# Reading an antibody interface on MlaB

The surface covered here is a largely hydrophobic patch of helices, bordered by loops rich in acidic residues. It belongs to MlaB from Micromonosporaceae, a STAS-domain component of an ABC-type transporter. All structures and binding effects below are computed rather than measured, and may be mistaken.

Target: MNHDTRAVELRDELTIQTAAVEFPRLLAALDKNATVRVGLAGVTEMDTAGLQLLLAVRREARRLGGDAEFHDASDAVRAALAIVHLDDKLRPAGGAG

Starting antibody Fv: VH: EVQLVESGGGLVQPGGSLRLSCAASGFNVRYYAIHWVRQAPGKGLEWVAYIFAYFGQIYYADSVKGRFTISADTSKNTAYLQMNSLRAEDTAVYYCARFYNYPSGTGDAYWGQGTLVTVSS VL: DIQMTQSPSSLSASVGDRVTITCRASQSIRNYLAWYQQKPGKAPKLLIYSASSLQSGVPSRFSGSRSGTDFTLTISSLQPEDFATYYCQQSRNFPYTFGQGTKVEIK

Predicted complex (target, then binder):
Amino acid sequence: MNHDTRAVELRDELTIQTAAVEFPRLLAALDKNATVRVGLAGVTEMDTAGLQLLLAVRREARRLGGDAEFHDASDAVRAALAIVHLDDKLRPAGGAG
Amino acid sequence: EVQLVESGGGLVQPGGSLRLSCAASGFNVRYYAIHWVRQAPGKGLEWVAYIFAYFGQIYYADSVKGRFTISADTSKNTAYLQMNSLRAEDTAVYYCARFYNYPSGTGDAYWGQGTLVTVSS
Amino acid sequence: DIQMTQSPSSLSASVGDRVTITCRASQSIRNYLAWYQQKPGKAPKLLIYSASSLQSGVPSRFSGSRSGTDFTLTISSLQPEDFATYYCQQSRNFPYTFGQGTKVEIK
Repeated sequence: MNHDTRAVELRDELTIQTAAVEFPRLLAALDKNATVRVGLAGVTEMDTAGLQLLLAVRREARRLGGDAEFHDASDAVRAALAIVHLDDKLRPAGGAG
Repeated sequence: EVQLVESGGGLVQPGGSLRLSCAASGFNVRYYAIHWVRQAPGKGLEWVAYIFAYFGQIYYADSVKGRFTISADTSKNTAYLQMNSLRAEDTAVYYCARFYNYPSGTGDAYWGQGTLVTVSS
Repeated sequence: DIQMTQSPSSLSASVGDRVTITCRASQSIRNYLAWYQQKPGKAPKLLIYSASSLQSGVPSRFSGSRSGTDFTLTISSLQPEDFATYYCQQSRNFPYTFGQGTKVEIK
């Protein structure tokens, strides 16, 4: 059991231009069997590569036996998620993210 | 401790080929972008190539596009620069590097010692 | 491609002088700009990242600033160890590009 929960705040661009810096920084915040909280309030721009980066971080956290939680989505993050979620309108209940 | 060590430089004739290696330690090349940067004798720095193996991103400078190929072998924690159709103007010290290009990053930049490539008749 | 025009190409200065080196980007690069110091036979050393953020372990006499596409490296009081060549580098768009360098020499 871990009492420690790591928190990381992202800000500015989360895009194909910034992925090479952001990915290893987020991976460094991961621990075995632990959840990292990733704050998104400061993200001013996000593209599809940014979304794929967040999903990759969660995948890597789960590989280590933990998870990654994403919090406080900015307007830019919400806009990027809304584009992706339009394809999910017809999904059965219980697939909530 | 993060370290990068270049090898494979040498003397080669025009039209020849060389493969440079960038052996990394202290981090996993799968999760970090690796750059090649060169410097001709007495000249400035020129960015050459980039690989981010995890996402499959690869980019080249126009001066080497079609002649050079960057790759990574994550099982050996090593990046490579295959240089074909070499020209005299490719003569330089070649550095491999891991550096940050993000405004909010706390950036150490890590550079190897460089390996010399001489293209001469 | 984004061209980085660095000036001057060389300068002579005395210990204690204030030195200013400029780079102009051919288009917006936001704050995706780094300054490097390089001494003969050595790899470049990062001084400033994100246009104005001082790298850990770099003396506070070094500072960077941005006005639009114009970037400035300032050394407030030149020291003997500061005689070197300085490069700016943009990382906003591929291909990444360097300025041509500024050699700072002893007067």

Numbering runs sequentially along each chain. Antibody residues are marked heavy-chain or light-chain; all others are the target's. Each mutant is built on the current lead, initially the starting antibody, and compared with it.

## Heavy-chain Y54F+G105S, light-chain Y32S+R92Y

Would these replacements strengthen the grip? No, it is predicted to weaken greatly, with no reliable pose. In the lead, heavy-chain Tyr54 hydrogen-bonds to Glu60 and light-chain Tyr32 to Glu13. Removing both phenolic hydroxyls may be costly, though four simultaneous changes obscure the cause.

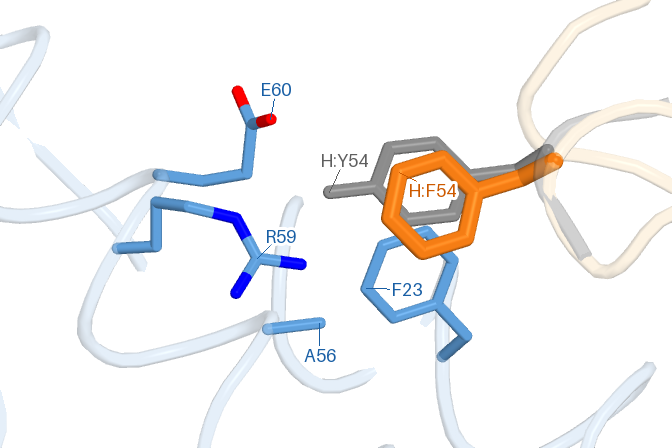
Heavy-chain Y54F overlaid on the earlier pose near Phe23 and Glu60, with the old side chain gray, the new orange and target residues blue. These views use one predicted model apiece and draw its polar contacts as dashes; some don't hold up in repeat predictions, and the text doesn't count them.

## Heavy-chain Y54R, light-chain R92N

Is this pair affinity-enhancing, reducing or neutral? Strongly reducing, by prediction, and the pose is uncertain. Light-chain Arg92 only grazes Gln17, so suspicion falls on heavy-chain Tyr54, whose flat ring rests against Phe23 and Ala56 in a way arginine may not reproduce.

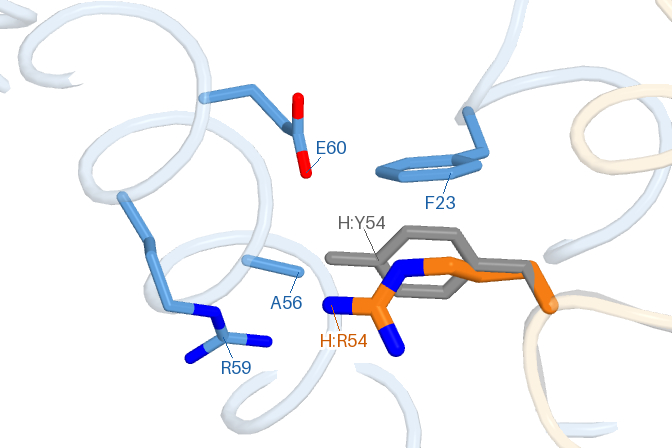
Heavy-chain Y54R overlaid on the earlier pose near Phe23, Arg59 and Glu60.

## Heavy-chain Q57R

Does this mutant bind more tightly or more loosely? More tightly, in the model, and it becomes the current lead. In this CDR-H2 position, glutamine packs only against Ile16. Arginine keeps that contact, reaches Ala49 and hydrogen-bonds to Gln52, suggesting that reach and a donor tip both help.

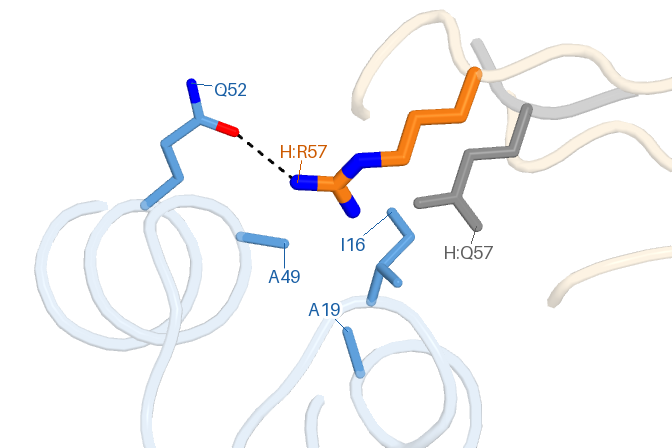
Heavy-chain Q57R beside Ile16, Ala49 and Gln52.

## Heavy-chain S104R+T106L

How does this CDR-H3 pair compare? It is predicted to outperform the current lead, and takes its place. Where serine only brushes the target, heavy-chain Arg104 packs against Arg11 and hydrogen-bonds to the Glu9 backbone, despite nearby positive charges on Arg11 and Arg25.

Heavy-chain Leu106 makes no lasting contact, but may still contribute. Elsewhere, heavy-chain Tyr54 gains a hydrogen bond to Arg59, while light-chain Arg92 loses a salt bridge to Glu45.

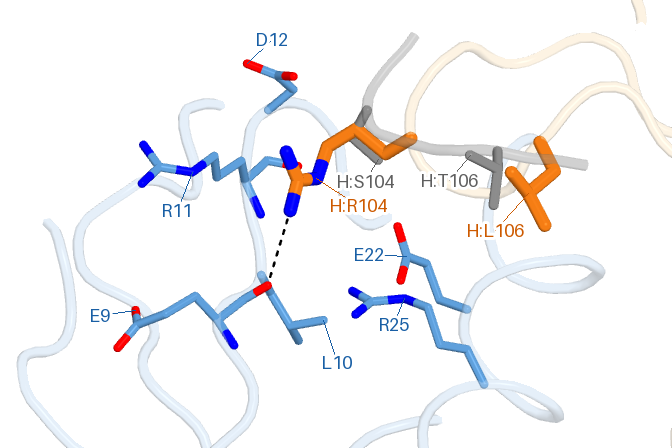
Heavy-chain S104R+T106L with Glu9, Arg11, Glu22 and Arg25.

## Heavy-chain R57Q, light-chain R30N

Would these replacements tighten the hold? No, the modelled hold weakens. Heavy-chain Gln57 gives up Ala49 and Gln52, and light-chain Asn30 trades salt bridges with Glu13 and Glu45 for a hydrogen bond to Glu13. Light-chain Arg92 regains Glu45, apparently too little compensation.

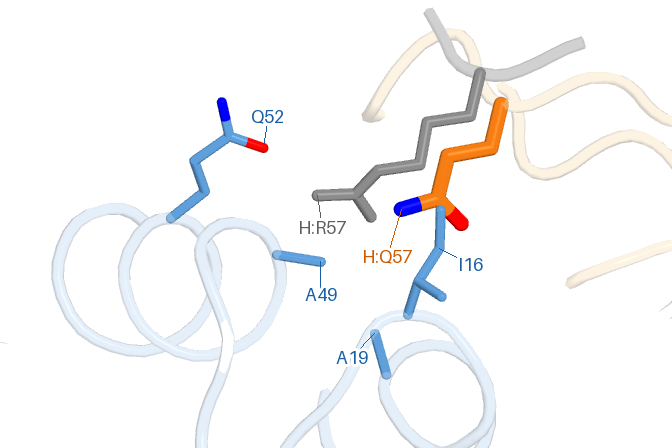
Heavy-chain R57Q beside Ile16, Ala49 and Gln52.

## Heavy-chain N101I

Does this replacement raise affinity, lower it or leave it alone? It is computed to be about neutral. Neither side chain steadily touches the target, and heavy-chain Tyr102 loses its bond to the Glu13 backbone at no evident cost.

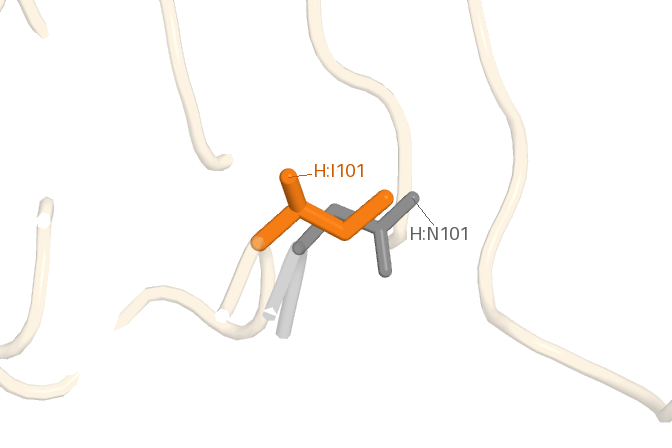
Heavy-chain N101I, with no target residue close enough to draw.

## Heavy-chain Y32W, light-chain Y96F

Is binding tighter or looser here? Neither; it is predicted to be about as good. Tryptophan covers Pro24 as tyrosine does. Light-chain Phe96 lacks the hydroxyl that bonds to Gln17, while heavy-chain Tyr102 gains packing against Glu22, so small effects may cancel.

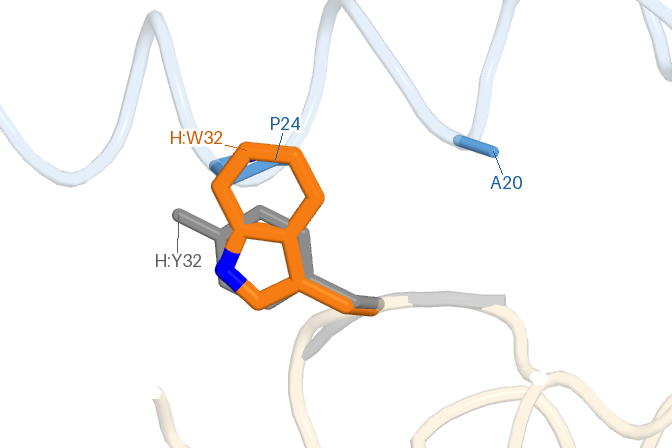
Heavy-chain Y32W near Ala20 and Pro24.

## Heavy-chain Y32R+F52L+R57H, light-chain Y96M

How does this mutant measure up? It roughly matches the current lead in the prediction. Heavy-chain Arg32 still meets Pro24, and heavy-chain Leu52 keeps Ala19 and Ala20 but loses Phe23. Heavy-chain His57 drops Ala49 yet preserves the Gln52 hydrogen bond.

Light-chain Met96 lets go of Gln17. New contacts, heavy-chain Tyr50 with Ala20 and light-chain Arg92 with Glu45, may offset the losses.

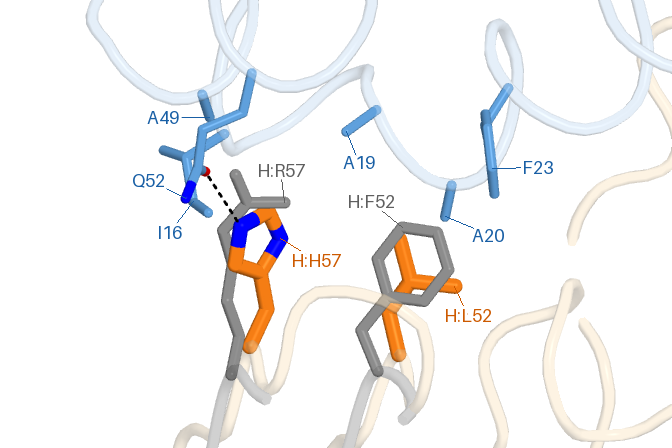
Heavy-chain R57H+F52L with Ile16, Ala20, Phe23 and Gln52.

## Heavy-chain F99T

Would threonine improve the grip? No, predicted binding weakens, although neither residue steadily touches the target. Heavy-chain Tyr102 loses Thr18 and the Glu13 backbone, and heavy-chain Tyr54 loses Arg59, while heavy-chain Arg104 gains a salt bridge with Asp12. The phenylalanine may brace the binding loops.

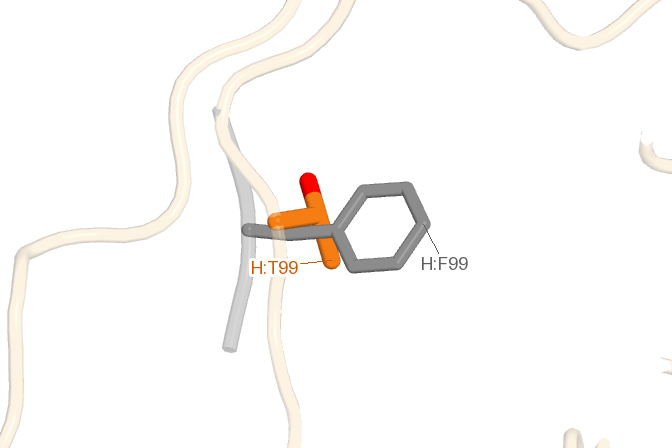
Heavy-chain F99T, with no target residue within drawing range.

## Heavy-chain Y100E, light-chain F94G

Which way does this pair move affinity? Sharply down, according to the model. Heavy-chain Tyr100 packs against Val21, whereas glutamate scarcely reaches it, and light-chain Gly94 loses a faint contact with Gln17. A charge probably suits the nonpolar valine poorly, and glycine may also loosen CDR-L3.

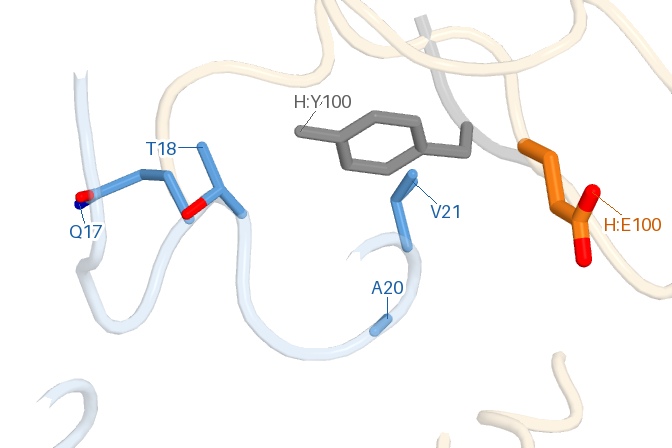
Heavy-chain Y100E near Thr18, Ala20 and Val21.

## Heavy-chain R104E+G105L, light-chain S91Q+R92T

Does this mutant hold more tightly or more loosely? Far more loosely, by prediction, with no dependable pose. Glutamate might complement Arg11 and Arg25, but Asp12 and Glu22 lie nearby too. Replacing glycine could strain CDR-H3, and the light-chain changes affect marginal Gln17 contacts. No single cause can be isolated.

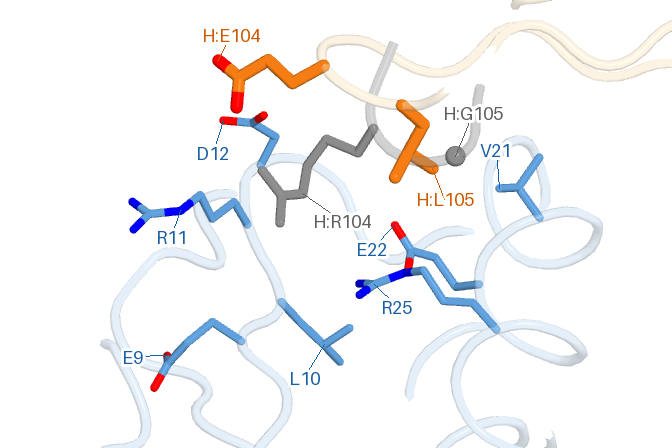
Heavy-chain R104E+G105L overlaid on the earlier pose near Arg11, Asp12, Glu22 and Arg25.

## Heavy-chain Y31L

How does leucine fare here? It is expected to perform about like the current lead. It retains tyrosine's packing against Leu27 but misses Phe23. Salt bridges from heavy-chain Arg104 to Asp12 and light-chain Arg92 to Glu45 appear, perhaps compensating.

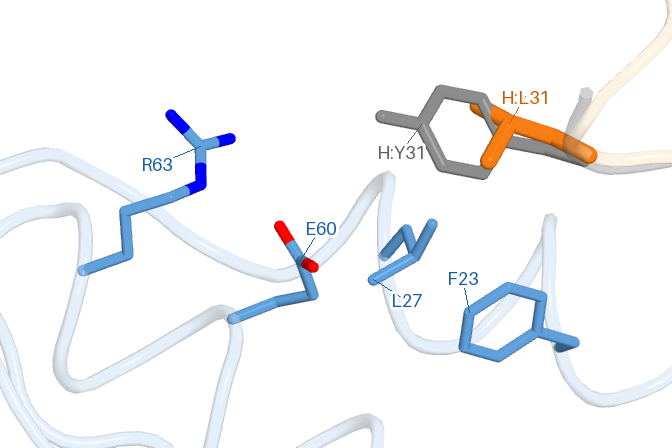
Heavy-chain Y31L beside Phe23 and Leu27.

## Heavy-chain R57T+Y100Q

Would this pair strengthen binding? No, the computed grip weakens. Heavy-chain Gln100 still touches Val21, but heavy-chain Thr57 keeps only Ile16, losing Ala49 and Gln52. Among other shifts, heavy-chain Phe55 slips off Phe23. The result fits a useful Gln52 bond, though either replacement could be responsible.

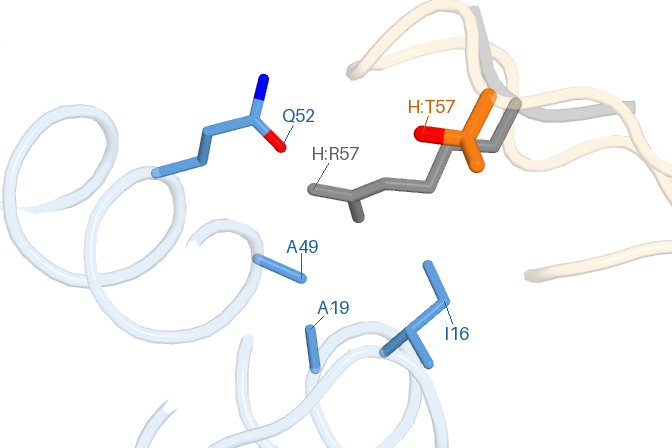
Heavy-chain R57T beside Ile16, Ala49 and Gln52.

## Heavy-chain Y54N+F55Y, light-chain S91R+N93T

Is this combination enhancing, reducing or neutral? It is predicted to reduce affinity greatly, and no trustworthy pose emerges. Asparagine removes the ring that spans Phe23, Ala56 and Glu60, while heavy-chain Tyr55 adds a hydroxyl near hydrophobic Leu53. Either could hurt, as could the light-chain changes beside Gln17.

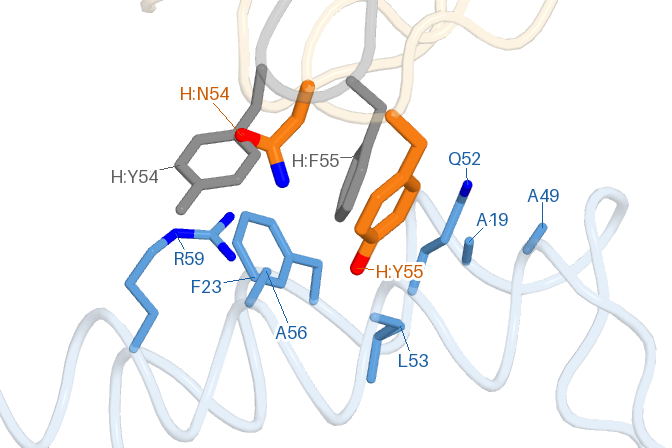
Heavy-chain F55Y+Y54N overlaid on the earlier pose near Phe23, Leu53 and Ala56.

## Heavy-chain Y32F+A33V+N101I+D108F

Do these replacements make binding tighter or looser? Tighter, in the model, and this mutant becomes the current lead. On the heavy chain, Phe32 keeps Pro24, Val33 packs against Ala20 where alanine hardly reaches, and Ile101 and Phe108 make no steady contact.

CDR-H3 also resettles: heavy-chain Tyr100 gains Pro24, heavy-chain Arg104 gains Arg25, and heavy-chain Leu106 gains Thr18. Heavy-chain Tyr102 releases Thr18 and Glu13, and heavy-chain Arg57 releases Ala49. Closer packing is a plausible explanation, but no replacement earns sole credit.

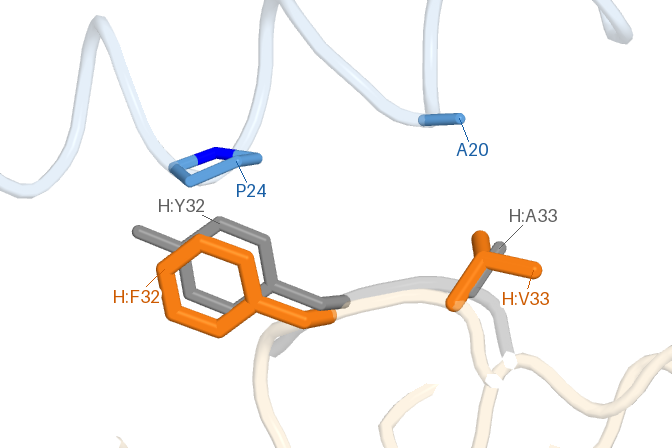
Heavy-chain Y32F+A33V beside Ala20 and Pro24.

## Heavy-chain Y100F

How does this mutant compare with the current lead? It is predicted to underperform. Phenylalanine loses Pro24 and only grazes Val21, which heavy-chain Phe99 now contacts, and light-chain Tyr96 loses packing against Gln17. Tyrosine's hydroxyl shows no bond to the target, so why it matters is unclear.

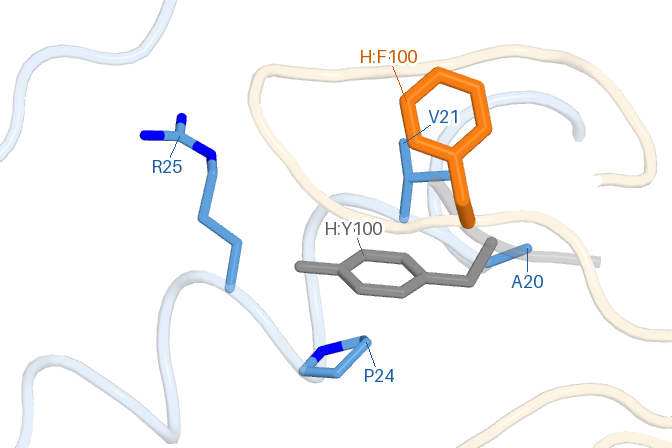
Heavy-chain Y100F near Val21 and Pro24.

## The resulting antibody

The best design carries heavy-chain Y32F+A33V+Q57R+N101I+S104R+T106L+D108F and an unchanged light chain. It is predicted to bind far better than the start, with a confidently modelled interface.

Final sequence: VH: EVQLVESGGGLVQPGGSLRLSCAASGFNVRYFVIHWVRQAPGKGLEWVAYIFAYFGRIYYADSVKGRFTISADTSKNTAYLQMNSLRAEDTAVYYCARFYIYPRGLGFAYWGQGTLVTVSS VL: DIQMTQSPSSLSASVGDRVTITCRASQSIRNYLAWYQQKPGKAPKLLIYSASSLQSGVPSRFSGSRSGTDFTLTISSLQPEDFATYYCQQSRNFPYTFGQGTKVEIK

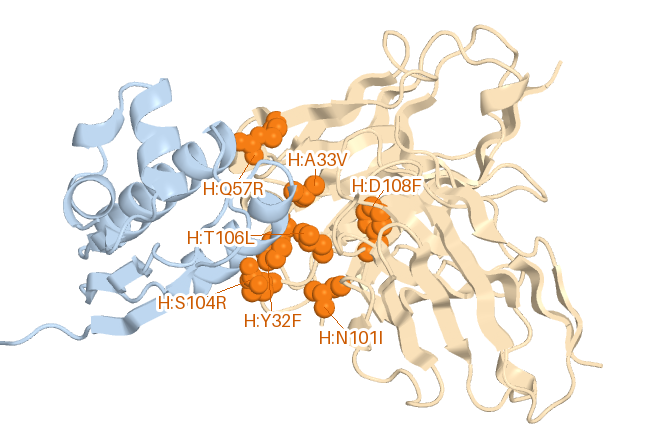
The final complex, with the target pale blue, the antibody pale orange and changed side chains as orange spheres.

## What MlaB wants from a binder

The predictions favor hydrophobic cover over the helices. Heavy-chain Tyr54 and Phe55 sit against Phe23 and Ala56, with the tyrosine also bonding to Arg59 and Glu60. Heavy-chain Tyr100 covers Val21 and Pro24, while heavy-chain Val33 and Leu106 fill in against Ala20 and Thr18.

At the edges, they favor a donor at heavy-chain 57 that reaches Gln52, with arginine the best supported. They also favor keeping heavy-chain Arg104, which finally pairs with Glu22, and light-chain Arg30 facing Glu13 and Glu45. Heavy-chain 31, 32, 52 and 101 and light-chain 96 appear more tolerant.

The predictions discourage replacing heavy-chain Tyr100, even with phenylalanine, or shrinking heavy-chain Phe99 to threonine. Replacing heavy-chain Tyr54 also looks risky: every such mutant loses a reliable pose, though each carries other changes too.